# Mutating a minibinder against ribosomal protein uS15

Our target was uS15, a protein of the small ribosomal subunit, from Synechococcus sp. The site lay mostly along its helices and extended into loops, mixing hydrophobic side chains with polar and charged ones.

Here is the target sequence: MALLQQEKQQIIESYRLHDTDTGSAEVQVALLTSRINQLSQHLQRNPKDFNSRRGLLMMIGRRKRLLNYIAKHSPDRFRELAERLNIRVKK

We began with this three-helix minibinder of 89 residues: SKEPMMREALTAAALIFYAASEVVERAAENGGDLSLALKTMIKLNDLATNMVQEVRELLEEGDPEKARAAMDRYLKEVAEAIQEDREAQ

Backbone model:
Amino acid sequence: MALLQQEKQQIIESYRLHDTDTGSAEVQVALLTSRINQLSQHLQRNPKDFNSRRGLLMMIGRRKRLLNYIAKHSPDRFRELAERLNIRVKK
Amino acid sequence: SKEPMMREALTAAALIFYAASEVVERAAENGGDLSLALKTMIKLNDLATNMVQEVRELLEEGDPEKARAAMDRYLKEVAEAIQEDREAQ
Repeated sequence: MALLQQEKQQIIESYRLHDTDTGSAEVQVALLTSRINQLSQHLQRNPKDFNSRRGLLMMIGRRKRLLNYIAKHSPDRFRELAERLNIRVKK
Repeated sequence: SKEPMMREALTAAALIFYAASEVVERAAENGGDLSLALKTMIKLNDLATNMVQEVRELLEEGDPEKARAAMDRYLKEVAEAIQEDREAQ
């Protein structure tokens, strides 16, 4: 928990720009990513924990919805970078 | 000014997190190797997080050339990790 608190503080300061709504979504994505990584590491050790697997897939879906919201504010740059990295993004 | 590059780094991180989500969802849908997909997602999530932190730190030190170089380096590692997962699945 102490590492997570320091990580939260760094993440908030790193993602804080103008307008709190955009910064709030990016902060939520970063915090959710920390939880996603923790659960992913758990599932690597416990691959048959199907309840945790369901929880992981739900958090990944929530993160994608936040990411789609963020992408709407930078659509040209987001598309350009996706093409360079061969990443398929919602059209 | 350092704000445009920071916005670019945050946009890149969002894309990397999106790609990481796609890696896991695709493996889950196709009955693929979920353990491998999770390993790839952890790596991608860490790369994006580290990229944002390093770019911010270099911009705060007043070194935008190093910040750009760092971002390019991270994006190359991201592309390689995605390709490696695609070839392994």

Nothing was measured in a lab: the structures were predicted, and each outcome was judged by computation. Every round put one or two mutations into the best design so far, and the result was compared with that design.

## Round 1: aspartate in place of Glu22

With aspartate in place of Glu22, on the binder's first helix, the design ranked about the same. Both acids formed a salt bridge with the target's Lys64, so the shorter one apparently had enough reach. We stayed with the starting design.

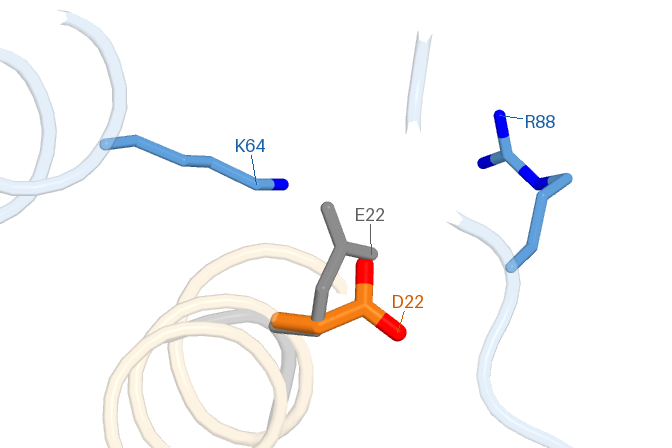
Aspartate (orange) in place of Glu22 (gray), with the target's Lys64 and Arg88 (blue). The close-ups each come from a single predicted structure, whose polar contacts are dashed; only those that persist from model to model count as bonds in the text.

## Round 2: leucine in place of Asn45

Leucine in place of Asn45, on the second helix, ranked far lower and was dropped. The asparagine had rested against the target's Thr33 and Asn37 and hydrogen-bonded to its Asn37 and Arg63. With leucine, the binder could not be placed reliably on the target. Leucine is similar in size, but its side chain cannot hydrogen-bond, which suggests that those polar links anchored the complex.

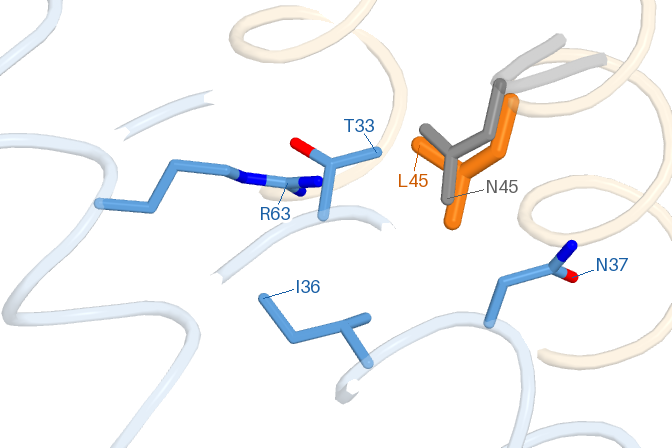
Leucine in place of Asn45, with the target's Thr33, Ile36, Asn37 and Arg63.

## Round 3: isoleucine in place of Phe17

Back on the first helix, isoleucine in place of Phe17 ranked lower. The ring had lain against the target's Val29, Thr33, Arg63 and Leu67. Isoleucine kept most of these neighbours and added the target's Tyr15, but lost Thr33 and a backbone hydrogen bond to Arg63. The smaller, branched side chain probably filled this space less well, and phenylalanine stayed.

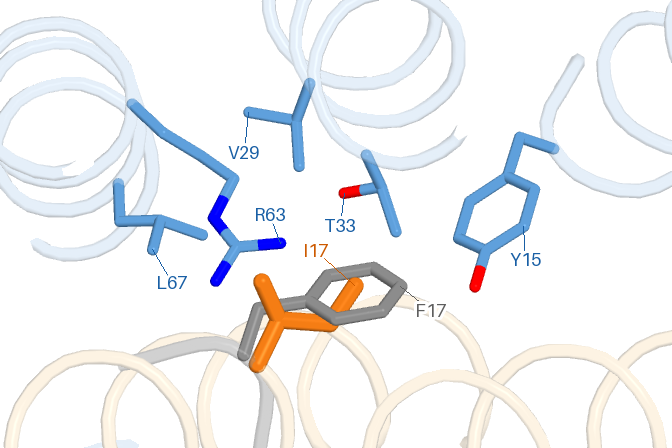
Isoleucine in place of Phe17, with the target's Tyr15, Val29, Thr33, Arg63 and Leu67.

## Round 4: alanine in place of Leu34

Alanine in place of Leu34, on the second helix, left the ranking essentially unchanged. Leucine had leaned on the target's Arg53, whereas alanine made no lasting contact. That packing seems to have been dispensable, but the mutation was not kept.

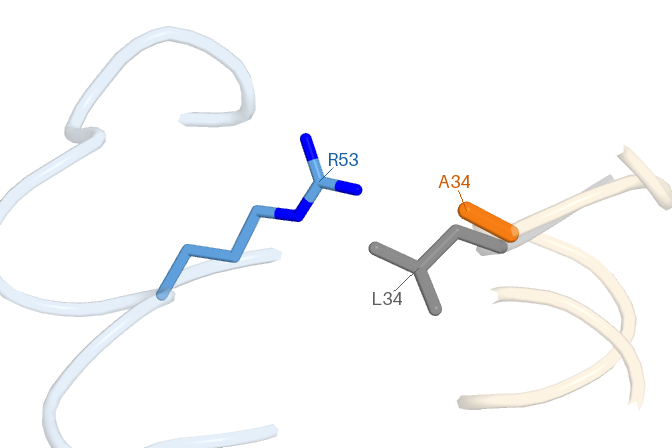
Alanine in place of Leu34, with the target's Arg53.

## Round 5: leucine in place of Asn45, serine in place of Ala88

Leucine in place of Asn45 returned, now with serine in place of Ala88 on the third helix, and the design ranked far lower. Ala88 had made no stable contact with the target, and again the mutant gave no trustworthy model of the complex. Since Leu45 alone had done the same, it was the likely cause. Serine did not rescue it, and both were discarded.

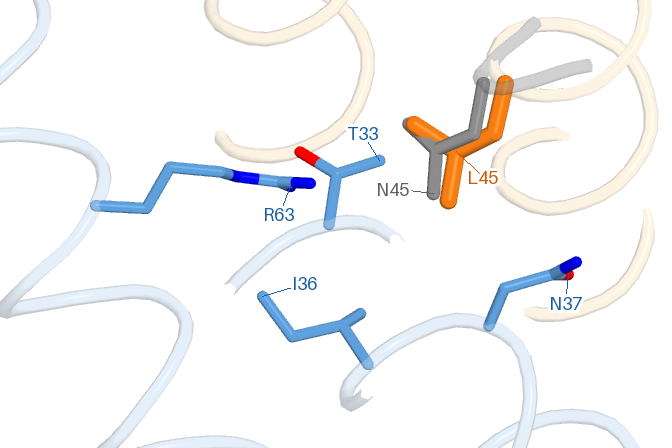
Leucine in place of Asn45, shown with target residues Thr33, Ile36, Asn37 and Arg63.

## Round 6: leucine in place of Arg56

The design ranked lower with leucine in place of Arg56, on the second helix. Arginine had pressed against the target's Ser14, which leucine only grazed, and the binder's Val52 lost its contact with the target's Tyr15. New packing elsewhere did not make up the difference. A long polar side chain may suit this partly polar patch better, and arginine stayed.

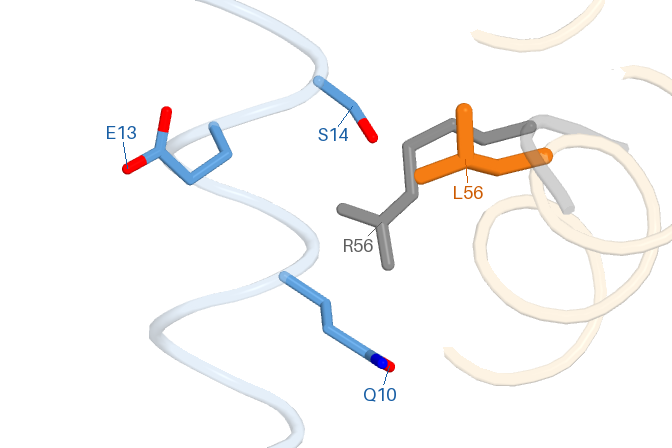
Leucine in place of Arg56, with the target's Gln10, Glu13 and Ser14.

## Round 7: phenylalanine in place of Tyr18, glutamate in place of Ser35

Phenylalanine in place of Tyr18 on the first helix, together with glutamate in place of Ser35 on the second, ranked about level with the best design so far. The ring still met the target's Lys64, Leu67 and Val89, but without its hydroxyl it lost a hydrogen bond to the target's backbone at Lys90. Position 35 gave up its backbone hydrogen bond to the target's Gln44. Neither bond looked essential, and neither mutation was kept.

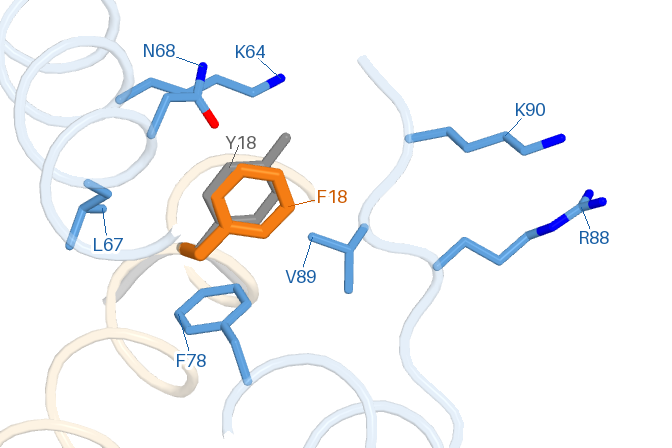
Phenylalanine in place of Tyr18, with target residues including Lys64, Leu67, Val89 and Lys90.

## Round 8: glutamate in place of Tyr18

What about glutamate in place of Tyr18? It also ranked about the same. Of tyrosine's partners on the target only Lys64 remained, and the binder's Glu22 lost its salt bridge to that lysine. An acid beside a lysine may have offered some compensation, but the contacts do not really explain why the losses cost so little. Tyrosine remained.

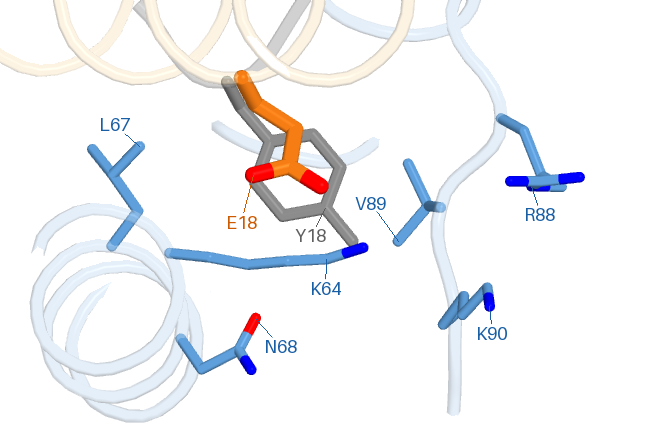
Glutamate in place of Tyr18, with target residues including Lys64, Leu67, Val89 and Lys90.

## Round 9: threonine in place of Arg86

On the third helix, threonine in place of Arg86 made no real difference to the ranking. Arginine had hydrogen-bonded to the backbone of the target's Asn86, while the much shorter threonine found no regular partner. This link to a loop probably contributed little, and the mutation was set aside.

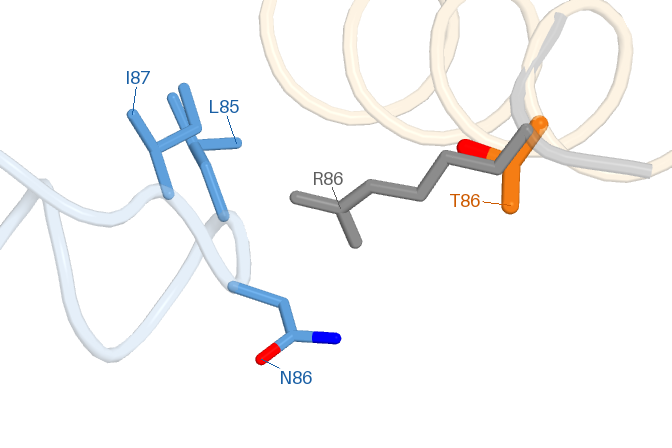
Threonine in place of Arg86, with the target's Leu85, Asn86 and Ile87.

## Round 10: isoleucine in place of Thr11, leucine in place of Ala20

Two first-helix mutations, isoleucine in place of Thr11 and leucine in place of Ala20, together ranked lower and were dropped. Isoleucine kept threonine's contacts with the target's Arg77 and Phe78 and added Leu81. Position 20 only brushed the target's Arg63 either way, but the binder's Phe17 and Ser21 lost their hydrogen bonds to that arginine. Leucine's bulk may have disturbed them, although this round could not separate the two mutations.

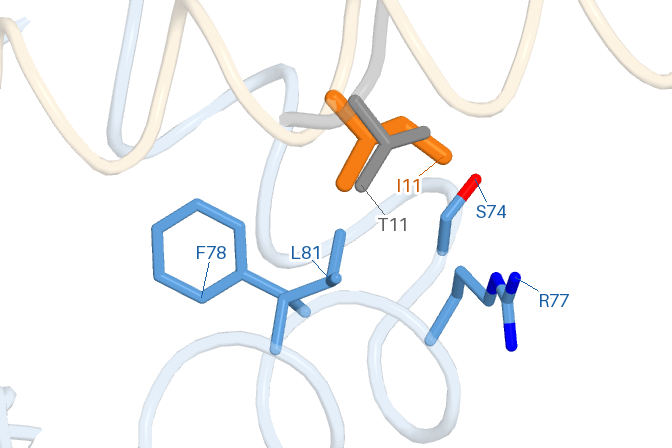
Isoleucine in place of Thr11, with the target's Ser74, Arg77, Phe78 and Leu81.

## Round 11: glycine in place of Ala13, aspartate in place of Glu22

The ranking held steady with glycine in place of Ala13 and aspartate in place of Glu22, both on the first helix. Position 13 had no persistent target contact before or after, and aspartate again paired with the target's Lys64. Glycine tends to destabilize helices, though no penalty showed here. Neither mutation went forward.

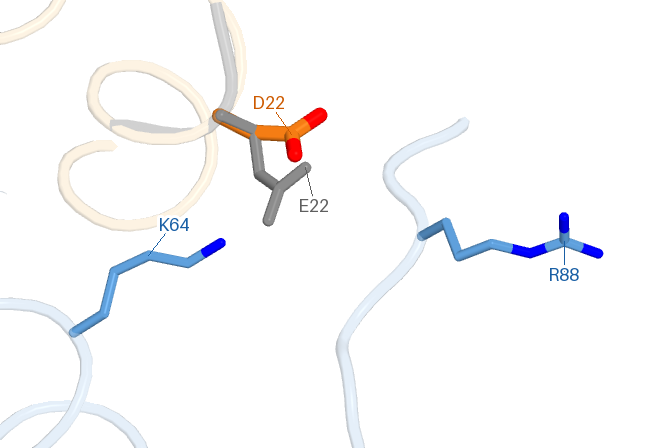
Aspartate in place of Glu22, shown with target residues Lys64 and Arg88.

## Round 12: glutamate in place of Ser35, lysine in place of Gln53

On the second helix, glutamate in place of Ser35 and lysine in place of Gln53 ranked about even with the start, which remained the best design so far. Position 35 lost its backbone hydrogen bond to the target's Gln44, and position 53 its faint contact with the target's Gln10. As in round 7, the bond from position 35 appeared expendable.

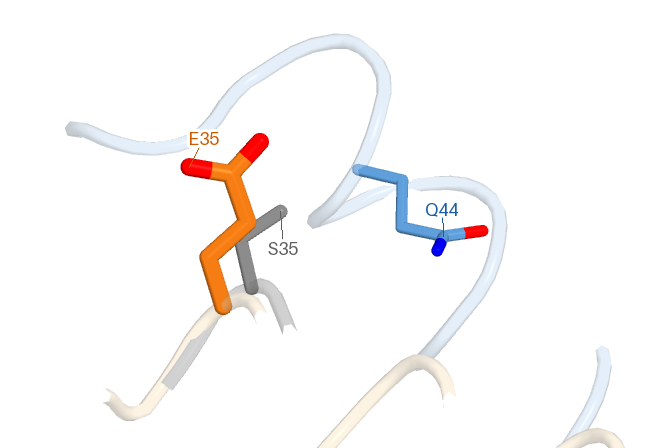
Glutamate in place of Ser35, with the target's Gln44.

## Round 13: aspartate in place of Glu8, methionine in place of Ile42

Aspartate in place of Glu8 on the first helix, with methionine in place of Ile42 on the second, ranked higher. Both went forward in the new best design so far.

Their partners were unchanged. Aspartate kept the packing and salt bridge with the target's Arg77, and methionine lay against the target's Asn37, Ser40 and Gln41. Elsewhere, the binder's Asp46 lost a hydrogen bond to that Asn37, while its Leu10 and Arg56 gained contacts with the target's Leu17 and Arg16, respectively. Those gains had also appeared in neutral rounds, so they explain little. Flexible methionine may have fitted the surface better than branched isoleucine, but neither mutation was tested alone.

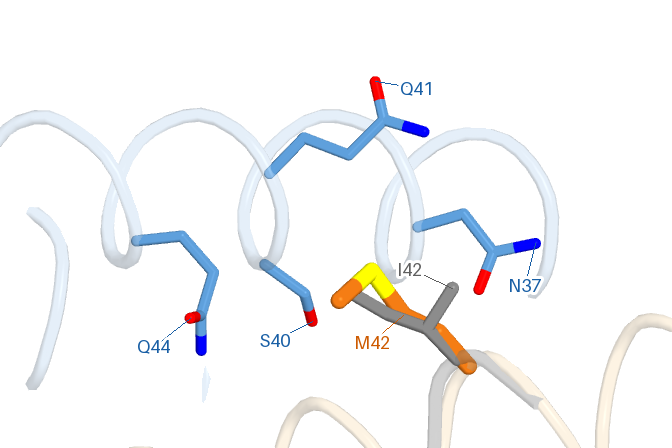
Methionine in place of Ile42, with the target's Asn37, Ser40, Gln41 and Gln44.

## Round 14: proline in place of Asp72

Proline in place of Asp72, on the third helix, ranked about the same as the new best design. A marginal contact with the target's Arg84 disappeared, as did a close approach of like charges between the binder's Arg68 and the target's Arg77. Proline usually strains a helix, so this result is no general licence to put it in one. It was not kept.

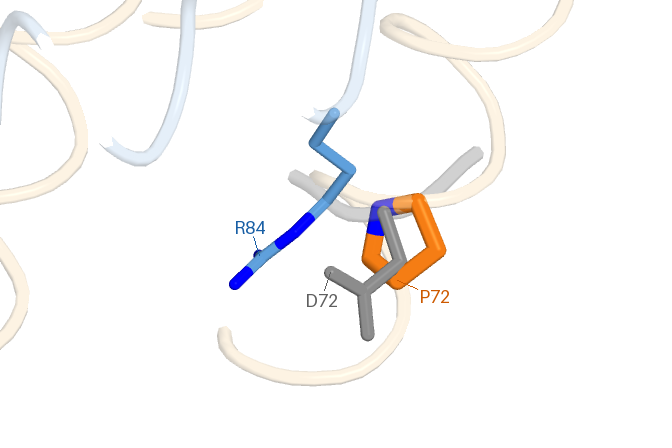
Proline in place of Asp72, with the target's Arg84.

## Round 15: tyrosine in place of Ala28, glutamine in place of Leu38

With tyrosine in place of Ala28 on the first helix and glutamine in place of Leu38 on the second, the design ranked lower. Tyrosine, like alanine, touched the target's Leu57. Leucine had nestled among the target's Ser40, Leu43 and Leu56; glutamine kept only Leu56 and hydrogen-bonded to the target's Gln44. A polar amide was plausibly a poor match for this largely hydrophobic spot, though the bulky tyrosine may have contributed. Both were dropped.

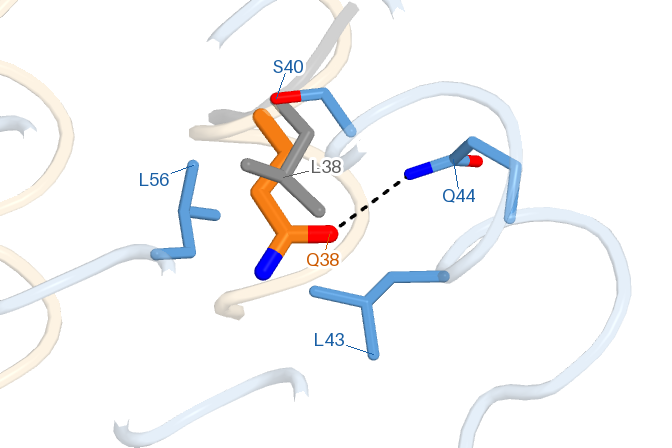
Glutamine in place of Leu38, with the target's Ser40, Leu43, Gln44 and Leu56.

## Round 16: glutamate in place of Ala20

Glutamate in place of Ala20, on the first helix, ranked lower. It formed a salt bridge with the target's Arg63, which alanine had hardly reached, but among the losses was the hydrogen bond from the binder's Ser21 to that arginine. We saw that bond vanish in round 10 too. Larger residues here may have upset the arrangement around the arginine, even when the charge was complementary. Alanine stayed.

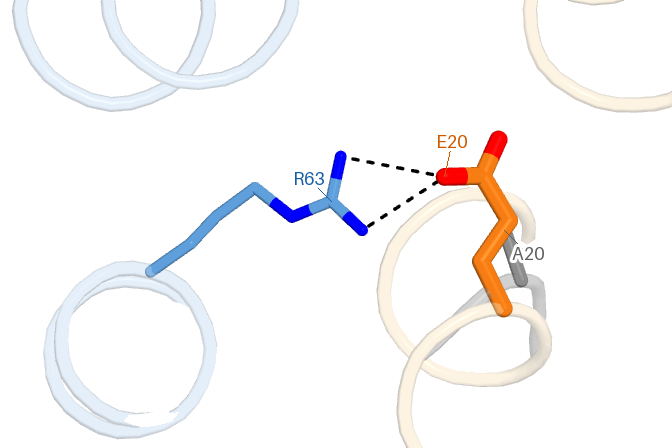
Glutamate in place of Ala20, with the target's Arg63.

## Round 17: leucine in place of Arg7, glutamine in place of Met42

Leucine in place of Arg7, paired with glutamine in place of Met42, ranked far lower, and both were discarded. On the first helix, Arg7 had only skimmed the target's Leu17 and Ser74, and leucine still skimmed Leu17. On the second, glutamine exchanged methionine's packing against the target's Asn37, Ser40 and Gln41 for a hydrogen bond to its Gln44. Meanwhile the binder's Ser35 and Lys39 lost hold of Gln44. The lost packing at position 42 is the likelier explanation, though no variant isolated it.

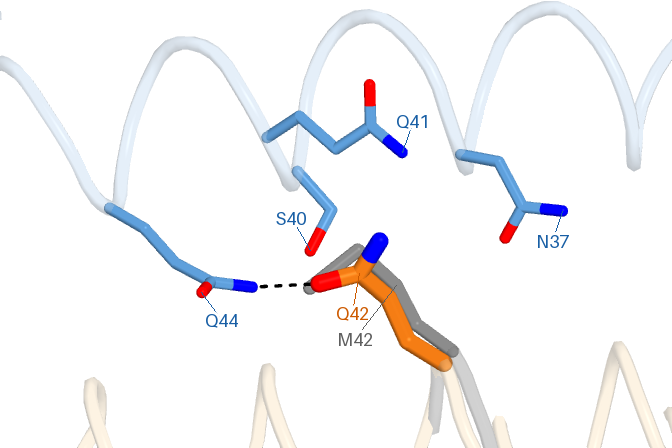
Glutamine in place of Met42, with the target's Asn37, Ser40, Gln41 and Gln44.

## Round 18: valine in place of Ala19

The ranking hardly moved with valine in place of Ala19, on the first helix. Either residue sat against the target's Ile87, and contacts elsewhere came and went. There seemed to be room for the extra bulk but no reward for it, so alanine remained.

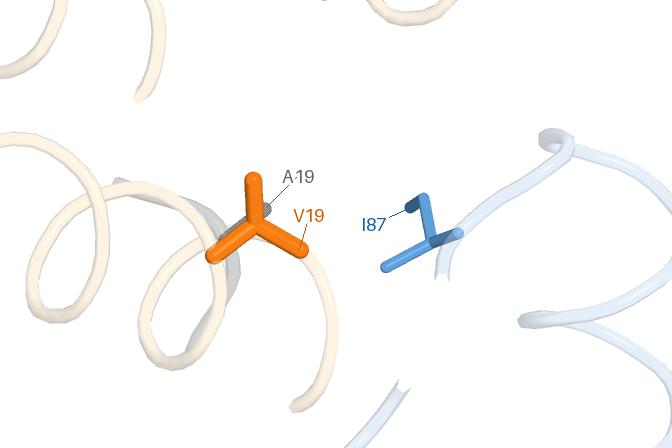
Valine in place of Ala19, with the target's Ile87.

## Round 19: valine in place of Leu15

Valine in place of Leu15, also on the first helix, ranked higher and was kept. Leucine had contacted the target's Phe78, Leu81, Ala82, Leu85 and Ile87. Valine let go of Leu85 and Ile87. Elsewhere, the binder's Met6 reached the target's Leu17, and its Asp8 lost packing against the target's Arg77 but kept the salt bridge. A smaller hydrophobic residue may have let the helix settle more comfortably, though the contacts alone do not explain the gain.

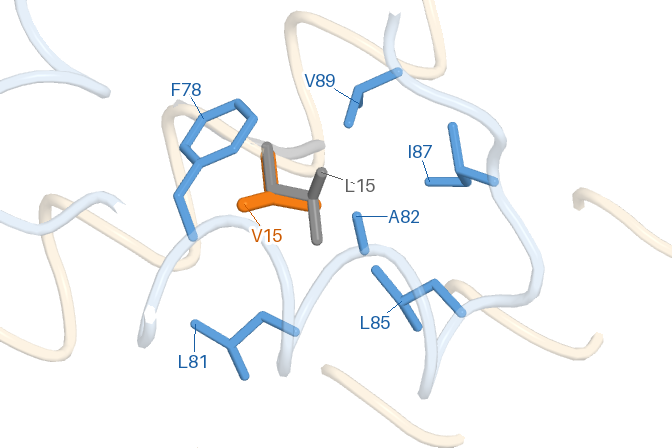
Valine in place of Leu15, with the target's Phe78, Leu81, Ala82, Leu85, Ile87 and Val89.

## The design with Asp8, Val15 and Met42

The best design overall carried aspartate in place of Glu8, valine in place of Leu15 and methionine in place of Ile42. It ranked far higher than the start, and its interface was predicted with confidence.

Here is its sequence: SKEPMMRDALTAAAVIFYAASEVVERAAENGGDLSLALKTMMKLNDLATNMVQEVRELLEEGDPEKARAAMDRYLKEVAEAIQEDREAQ

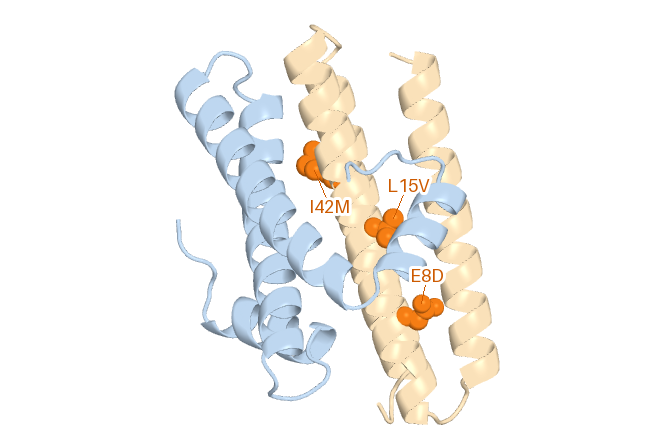
The whole final complex, with the target pale blue, the binder pale orange and its mutated side chains Asp8, Val15 and Met42 as orange spheres.

## What this target wanted from a binder

The predictions favored a polar centre with hydrophobic packing on either side. The clearest requirement was the binder's Asn45, hydrogen-bonded to the target's Asn37 and Arg63. Around that arginine, they favored a binder with an aromatic ring at position 17 and a small residue at 20, which left its Ser21 free to hydrogen-bond.

To one side, the binder did best with a compact hydrophobic residue at 15, facing the target's Phe78, Leu81 and Ala82, and with arginine at 56 beside the target's Ser14. To the other, it did best with nonpolar leucine at 38 and methionine at 42, although that evidence came from paired mutations. Acids at binder positions 8, 22 and 25 met the target's Arg77 and Lys64, while positions 18, 19, 34, 35 and 86 tolerated the mutations tried.

The predictions argued against leucine at binder positions 45 or 56, against isoleucine at 17, and probably against bulk at 20 or polar amides at 38 and 42. A new hydrogen bond or salt bridge was no guarantee of a higher rank when the packing and bonds already there were lost along the way.